Researcher: The target is ferrous iron transport protein A from Celerinatantimonas: MTNQATQTGAPQTIKQMQLGNQAVIIKINGTFQQIQRIQMLGLRKGGHIKVVHGPGRRGAVVQSGGARIALGKEIIEQIEVTPINVQEDQTR

The starting nanobody, numbered sequentially along its chain, is: QVQLQESGGGSVQAGGSLTLSCAASGYTDSIFAMGWFRQAPGKENEGVAAIDLYFGEITYADSVKGRFTISRDNAKDTVYLRMNSLKPEDTAIYYCASLSDFDGGWDDFQYWGQGTQVTVSS

Here is the predicted structure of the unmutated complex.
């Protein structure tokens, strides 16, 4: 099944992304401590991410700005995103 | 293309120690994990130790647990294998290899170095 622009407006999490996909973070769920840990990693509402490894059993690795951030399997279920239909352009 | 270069091989008496290094270059952003394999004369290639570069998870072969330690240098895309309490049966060509598959196992390592000889005498 070929994916283009996927379900716009439907909530999805990082776990549901595919390798190479980009998205904007729209919500971080969890306890206060869990949300704080995710924010300390540099991830916040409105931030742009790209999946650079996974998702898989261990979680995923995302790129946010110039940093690569390892996210455990629980955390990738807690971060809701809106897909960005961008065919890879590294603007650094 | 990922290029891997091993160093640190040599000869040592049984009970001795050696440390191997492997430096990665090229498209190192594609690397998820690095590991060490060995092939002794007349034997099959076997995985020895592996470390992923993001979560830091380490796996050892049972035959080397407690004697060998894999570690990495985040700044250099370099991994090390410290081999202690060496035995003659550790004699082999040691290969560095890299894994790009996030969920891959020992059989999925894709890029390989040229190998470095380790010889352990009685």
């Amino acid at each position: 099944m070929t994916n283009q622009a996927t379900q716009t407006g439907a909530p999805q999490t990082i776990k549901q992304m595919q390798l190479g996909n980009q998205a904007v973070i729209i919500k971080i769920n969890g306890t206060f401590q869990q949300i704080q840990r995710i924010q300390m990693l540099g991830l916040r509402k409105g931030g742009h991410i790209k999946v650079v490894h996974g998702p898989g059993r261990r979680g995923a690795v995302v790129q946010s700005g110039g940093a690569r951030i390892a996210l455990g399997k629980e955390i990738i279920e807690q971060i809701e995103v809106t897909p960005i239909n961008v065919q890879e352009d590294q603007t650094r | 293309q990922v290029q891997l270069q091993e160093s640190g091989g040599g000869s040592v008496q049984a009970g001795g120690s050696l440390t191997l290094s492997c430096a990665a270059s090229g498209y190192t952003d594609s690397i998820f994990a690095m590991g060490w394999f060995r092939q002794a004369p007349g034997k099959e290639n076997e995985g020895v130790a592996a470390i992923d570069l993001y979560f830091g998870e380490i796996t050892y072969a049972d035959s080397v647990k407690g004697r060998f330690t894999i570690s990495r240098d985040n700044a250099k895309d370099t991994v090390y294998l410290r081999m202690n309490s060496l035995k003659p049966e550790d004699t082999a060509i040691y290969y560095c290899a890299s894994l790009s598959d996030f969920d891959g196992g020992w059989d999925d390592f894709q890029y390989w170095g040229q190998g470095t000889q380790v010889t352990v005498s009685s």

Modeller: Every structure and effect described here comes from a computed prediction of the complex, not from measurement.

Researcher: What happens with E57D, in the binder's CDR2?

Modeller: The calculation sees little difference, so the starting design remains the template, our best so far. Binder E57 forms a salt bridge with R58 in a target loop, and so does D57. The shorter side chain carries the same negative charge and still reaches the arginine.

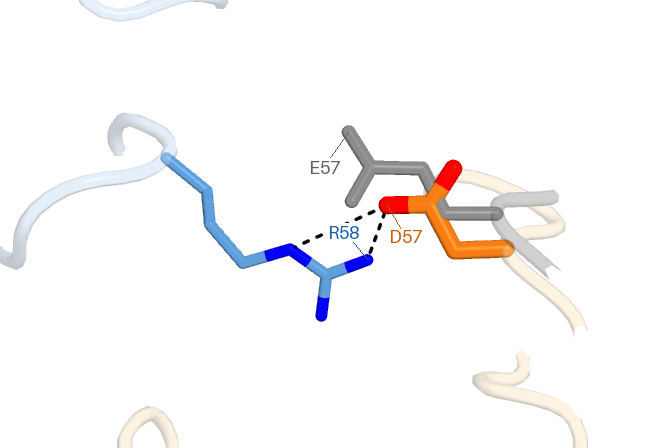
E57D near target R58, with the old side chain in gray, the new one in orange and the target in blue. The close-ups each come from a single predicted structure, whose polar contacts are dashed; the description keeps to bonds found in a majority of the models.

Researcher: And E57F together with F102W in CDR3?

Modeller: That pair is strongly disfavored, with no reliable placement of the binder. E57F removes a charge partner for target R58, while F102W enlarges a ring that lies against target H53, the G54–P55–G56 stretch, R58, G59 and A60. Lost attraction or crowding could each be responsible.

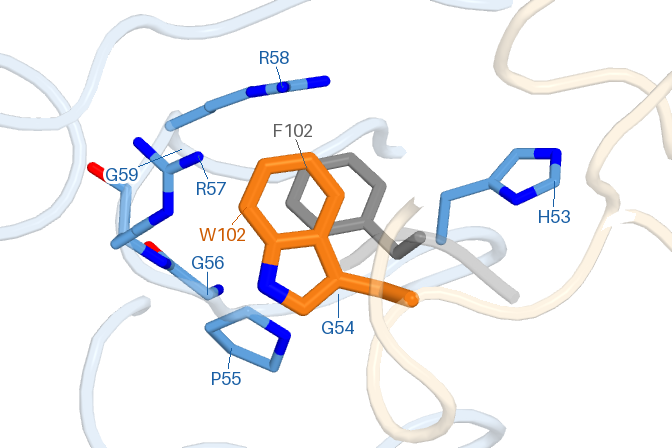
F102W beside target residues H53 through G59.

Researcher: What about D107E, further along CDR3?

Modeller: The calculation is indifferent, and the template stays. Neither acid makes a lasting contact with the target, so the extra length has little to act on.

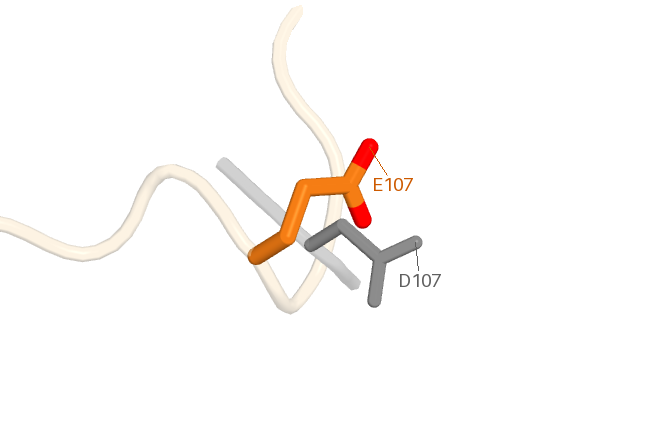
D107E, with no target residue near enough to be drawn.

Researcher: How does F102I fare?

Modeller: It is favored by the calculation and becomes the template. Isoleucine covers less of the target than phenylalanine, resting only against G54 and A60, but its binder neighbor D103 now settles against target G56 and R57. I infer that a compact hydrophobic side chain lets CDR3 fit this glycine-rich loop more closely.

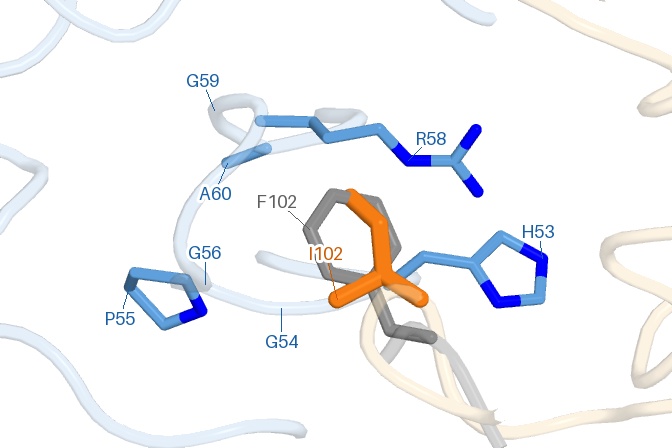
F102I beside target H53, G54, P55, G56, R58, G59 and A60.

Researcher: What does Y54N do in CDR2?

Modeller: The calculation disfavors it. Binder Y54 lies across H53, V61 and R68 on the target's strands and hydrogen-bonds to R68. Asparagine retains only the V61 contact, and binder D29 also stops leaning on R68. The small amide appears unable to replace a broad ring with a polar tip.

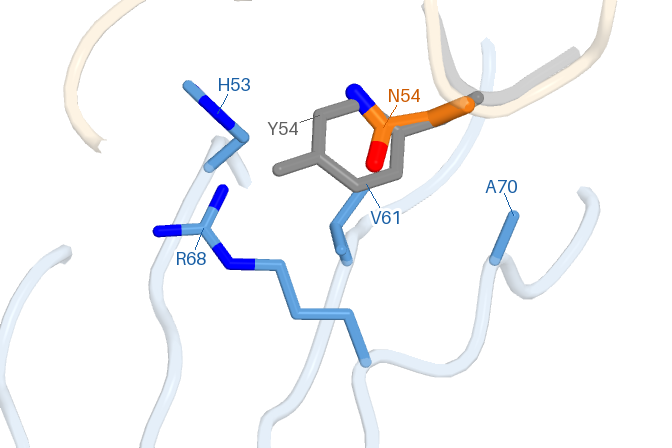
Y54N near target H53, V61, R68 and A70.

Researcher: Suppose the mutation is D103S.

Modeller: It is heavily disfavored, and the predicted arrangement becomes uncertain. Binder D103 nestles against target G56 and R57, with hydrogen bonds to R57 involving both its own backbone and the target's. Serine is shorter and uncharged, so it probably cannot anchor CDR3 to this arginine-bearing loop as aspartate does.

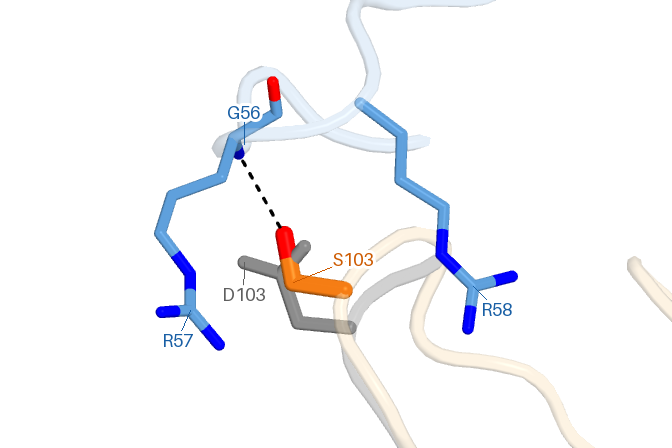
D103S beside target G56, R57 and R58.

Researcher: Back at binder position 54, what about Y54R?

Modeller: The calculation strongly disfavors arginine and finds no convincing pose. The ring that covered target H53 and V61 is gone, as it was with asparagine. A positive charge would also sit near target R68, and repulsion may explain the larger penalty.

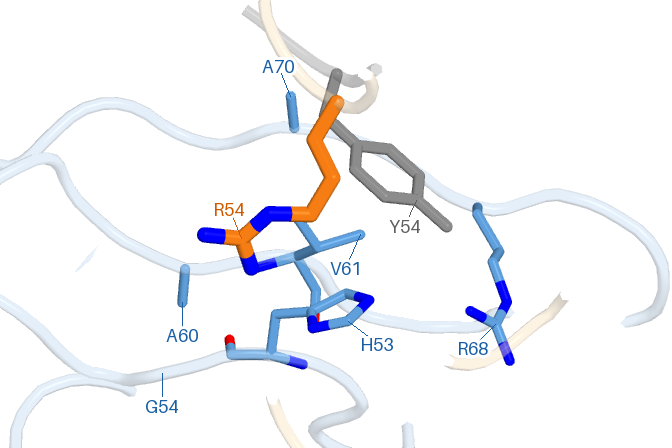
Y54R overlaid on the template's pose, near target H53, G54, A60, V61, R68 and A70.

Researcher: What comes of combining D29Y in CDR1 with F55Q in CDR2?

Modeller: Together they are sharply disfavored, leaving the binder's position unresolved. In the template, D29 meets target R68 through a backbone hydrogen bond, close packing and a salt bridge, while F55 rests on target A70 and L71. The mutations remove the acid and make a hydrophobic contact polar, and this round cannot separate those effects.

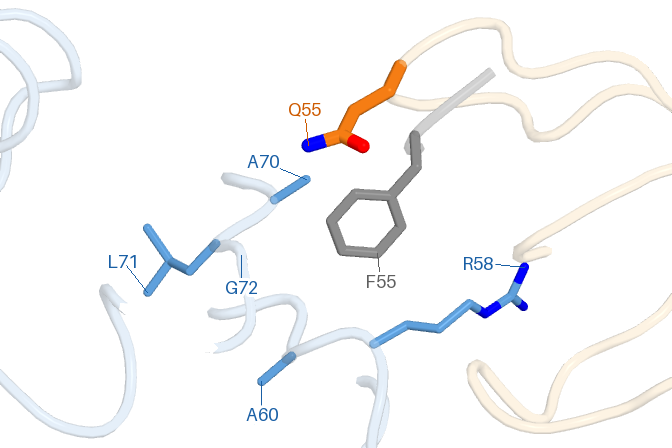
F55Q near target R58, A60, A70, L71 and G72.

Researcher: And F55L by itself?

Modeller: Leucine is strongly disfavored, again without a dependable pose. Hydrophobic character alone is therefore insufficient here. The target strand at A70 and L71 seems to need the reach and flat shape of phenylalanine.

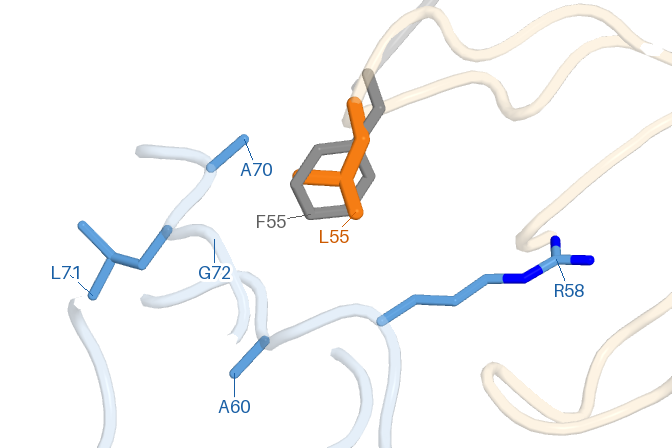
F55L near target R58, A60, A70, L71 and G72.

Researcher: How about I31M in CDR1 with D52Q in CDR2?

Modeller: The combination is disfavored. Binder residue 31 only grazes target H53, whether isoleucine or methionine. D52 has a salt bridge to target R58, whereas neutral Q52 merely lies against it. Losing that charge is a plausible cause, though neither mutation is tested alone.

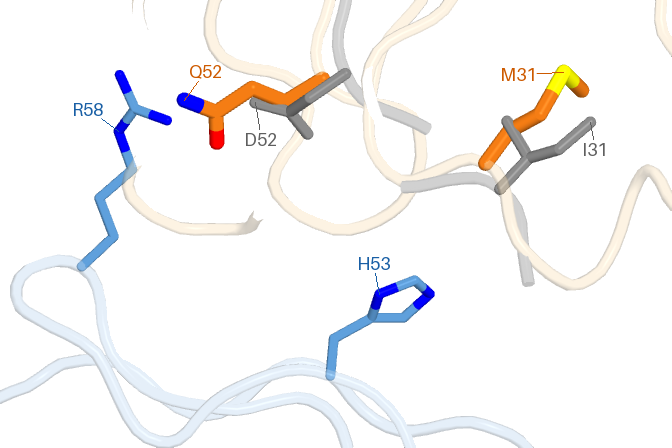
D52Q and I31M with target H53 and R58.

Researcher: What is the effect of F32Y in CDR1?

Modeller: It is neither favored nor disfavored, so we keep the template. Binder F32 touches target H53 and R58. Tyrosine keeps H53, while binder I102 picks up a contact with R58. The added hydroxyl seems tolerated but finds no hydrogen-bond partner on the target.

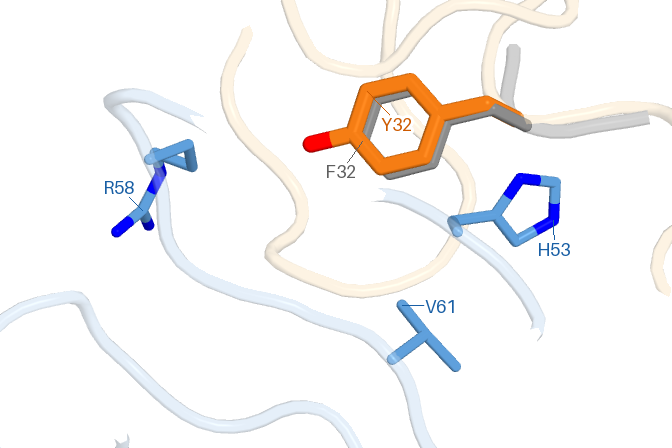
F32Y near target H53, R58 and V61.

Researcher: What about I102T?

Modeller: Threonine is disfavored by a wide margin. The side chain goes from contacting target G54 and A60 to contacting H53 and G54. It branches like isoleucine but is smaller and polar, which suggests that this pocket against the loop needs enough hydrophobic bulk as well as a compact shape.

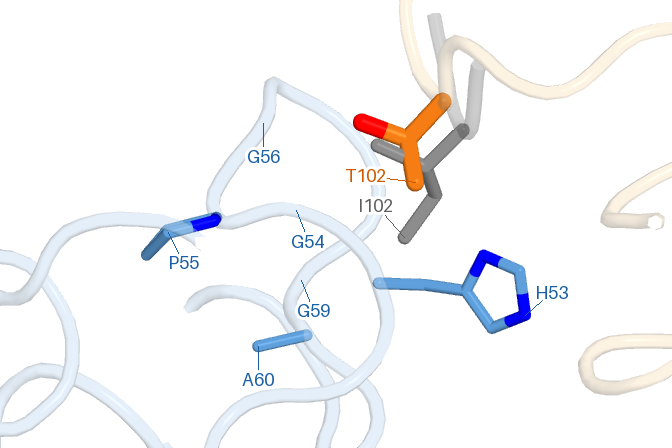
I102T beside target H53, G54, P55, G56, G59 and A60.

Researcher: And D29S with S100E in CDR3?

Modeller: The calculation treats that as a tie, and the template is unchanged. Binder S29 gives up the salt bridge and packing with target R68 but keeps its backbone hydrogen bond. Binder residue 100 likewise keeps its backbone bond to target H53. Such bonds need no particular side chain, which may explain the tolerance, although opposing effects could be cancelling.

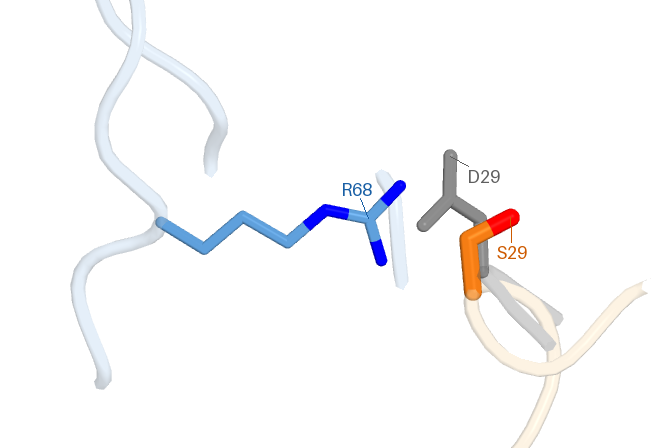
D29S next to target R68.

Researcher: What happens when E57D is paired with F109Y in CDR3?

Modeller: The pair is favored, and both mutations enter the template. Binder D57 preserves the salt bridge to target R58, and residue 109 has no persistent target contact before or after. Elsewhere, binder I102 trades target A60 for R58, and binder D52 loses its bridge to R58. These contacts do not explain the gain. E57D alone was neutral in the starting design, but the background now differs and F109Y is never isolated, so neither can take the credit.

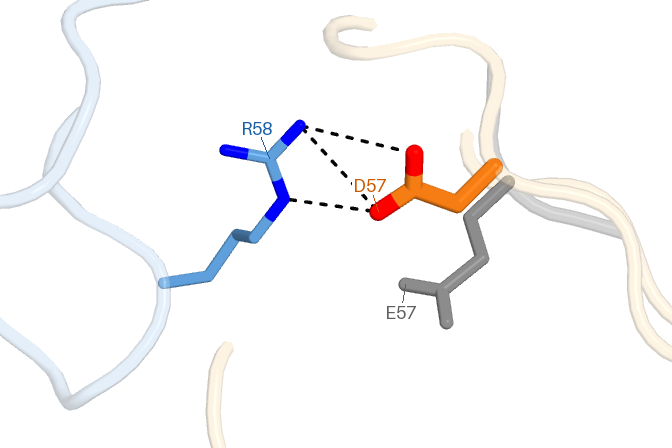
E57D next to target R58.

Researcher: On that template, how does F55Y do?

Modeller: It is disfavored by the calculation. Tyrosine keeps phenylalanine's contacts with target R58, A70 and L71 and adds hydrogen bonds to the backbone of A60 and L71, so the contacts alone would suggest a gain. Perhaps burying the hydroxyl costs more than those bonds return.

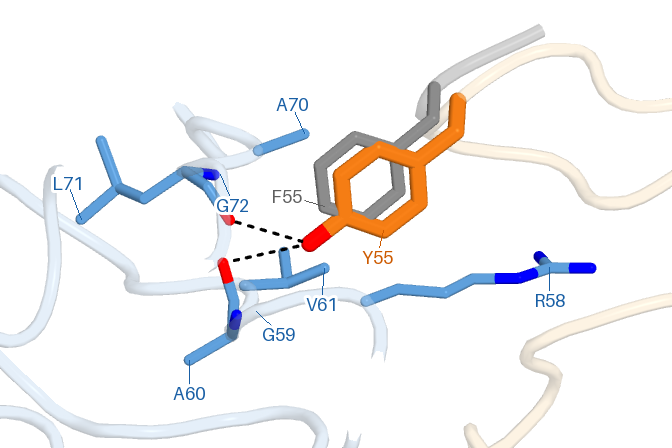
F55Y among target R58, G59, A60, V61, A70, L71 and G72.

Researcher: What about Y54F and F55W together?

Modeller: The calculation comes down heavily against them. Binder F54 still covers target H53 and V61 but loses R68, hydrogen bond included. W55 keeps target R58 and A70 and reaches G59 and V61 in place of L71. Around them, binder D29 gains a salt bridge to R68, and R58 gains binder F32 and a bridge from D52 while losing I102. The new salt bridges evidently do not compensate, and either the missing hydroxyl or the larger ring could be the cause.

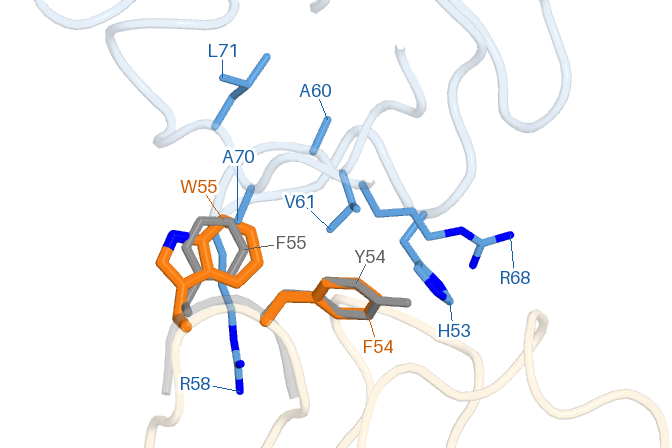
Y54F and F55W with target H53, R58, A60, V61, R68, A70 and L71.

Researcher: And I102F, restoring the original residue?

Modeller: The reversal is strongly disfavored. Where isoleucine touches target G54 and R58, the ring spreads over H53 to G56 and R58 to A60, and binder D29 gains a salt bridge to R68. But binder D103 loses its packing against G56 and R57, along with the hydrogen bond from its own backbone to R57. This mirrors the earlier F102I round and supports the idea that the ring keeps its neighbor from seating.

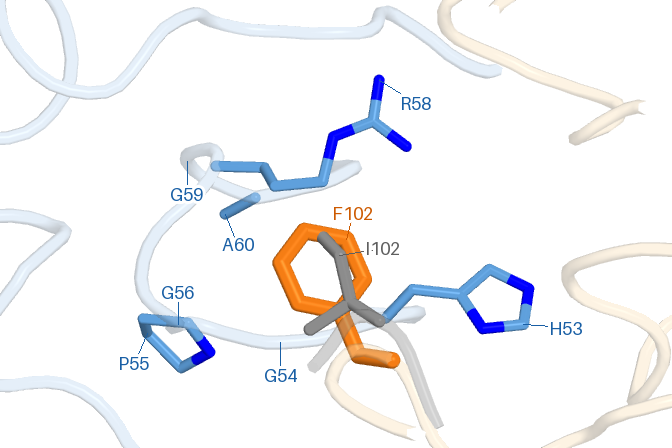
I102F beside target H53, G54, P55, G56, R58, G59 and A60.

Researcher: How do Y54V and S100H fare as a pair?

Modeller: They are markedly disfavored, and no trustworthy pose emerges. Valine lacks the span and hydroxyl with which binder Y54 engages target H53, V61 and R68. Histidine adds bulk where binder S100 only brushes H53. The other substitutions at 54 make valine a suspect, but histidine may contribute.

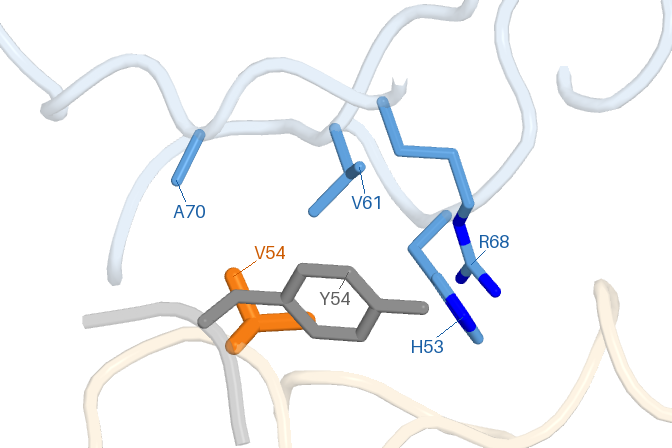
Y54V near target H53, V61, R68 and A70.

Researcher: What about F32Y with D103T?

Modeller: This combination is also strongly disfavored, with the binding arrangement left in doubt. Binder F32 rests on target H53, and tyrosine there was neutral on an earlier template. That points toward D103T, without proving it. Like serine, threonine lacks the carboxylate of the residue that holds target G56 and R57.

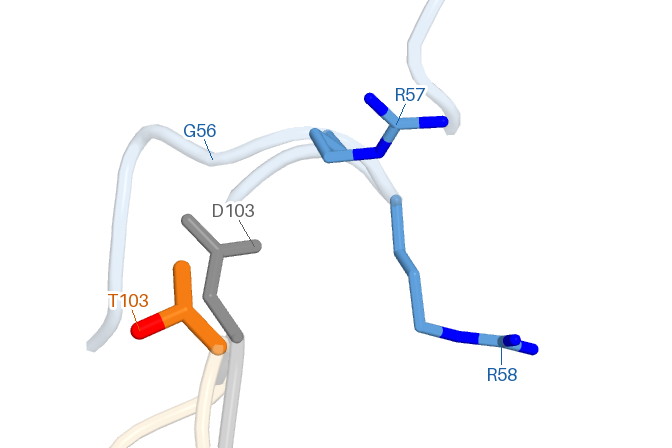
D103T beside target G56, R57 and R58.

Researcher: Which design comes out best overall?

Modeller: The one carrying E57D, F102I and F109Y. The calculation favors it greatly over the start and predicts its interface with confidence. Its sequence is: QVQLQESGGGSVQAGGSLTLSCAASGYTDSIFAMGWFRQAPGKENEGVAAIDLYFGDITYADSVKGRFTISRDNAKDTVYLRMNSLKPEDTAIYYCASLSDIDGGWDDYQYWGQGTQVTVSS

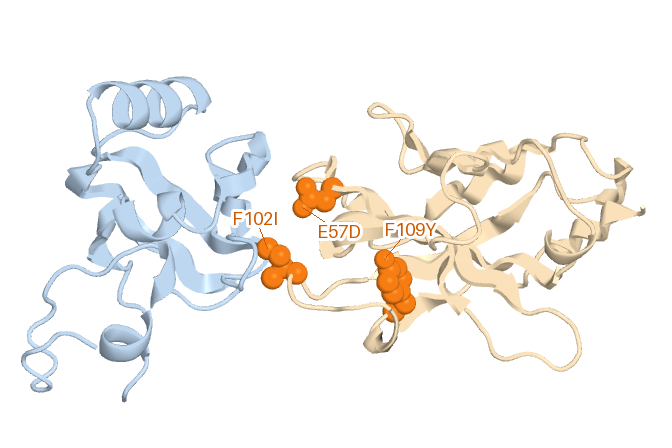
The final complex, with the target in pale blue, the binder in pale orange and side chains that differ from the start as orange spheres.

Researcher: So what does this target want from a binder?

Modeller: The predictions favor aromatic rings on its strands and acids beside its loop arginines. On the strands, they prefer tyrosine at binder position 54, covering target H53 and V61 and hydrogen-bonding to R68, and phenylalanine at 55, against A70, L71 and nearby R58. Binder F32 adds cover for H53, and D29 holds R68 partly through its backbone, with both positions appearing more tolerant.

At the loop, they favor a compact hydrophobic isoleucine at binder position 102, which leaves room for aspartate at 103 to engage target G56 and R57. An acid at 57 pairs with target R58, and aspartate at 52 is worth keeping, though its bridge comes and goes.

They argue against small or positive side chains at 54, leucine or tyrosine at 55, a bulky ring or small polar residue at 102, and loss of the acid at 103. Extra contacts are not enough in themselves, since a side chain that touches more of the target can cost its neighbor a better fit.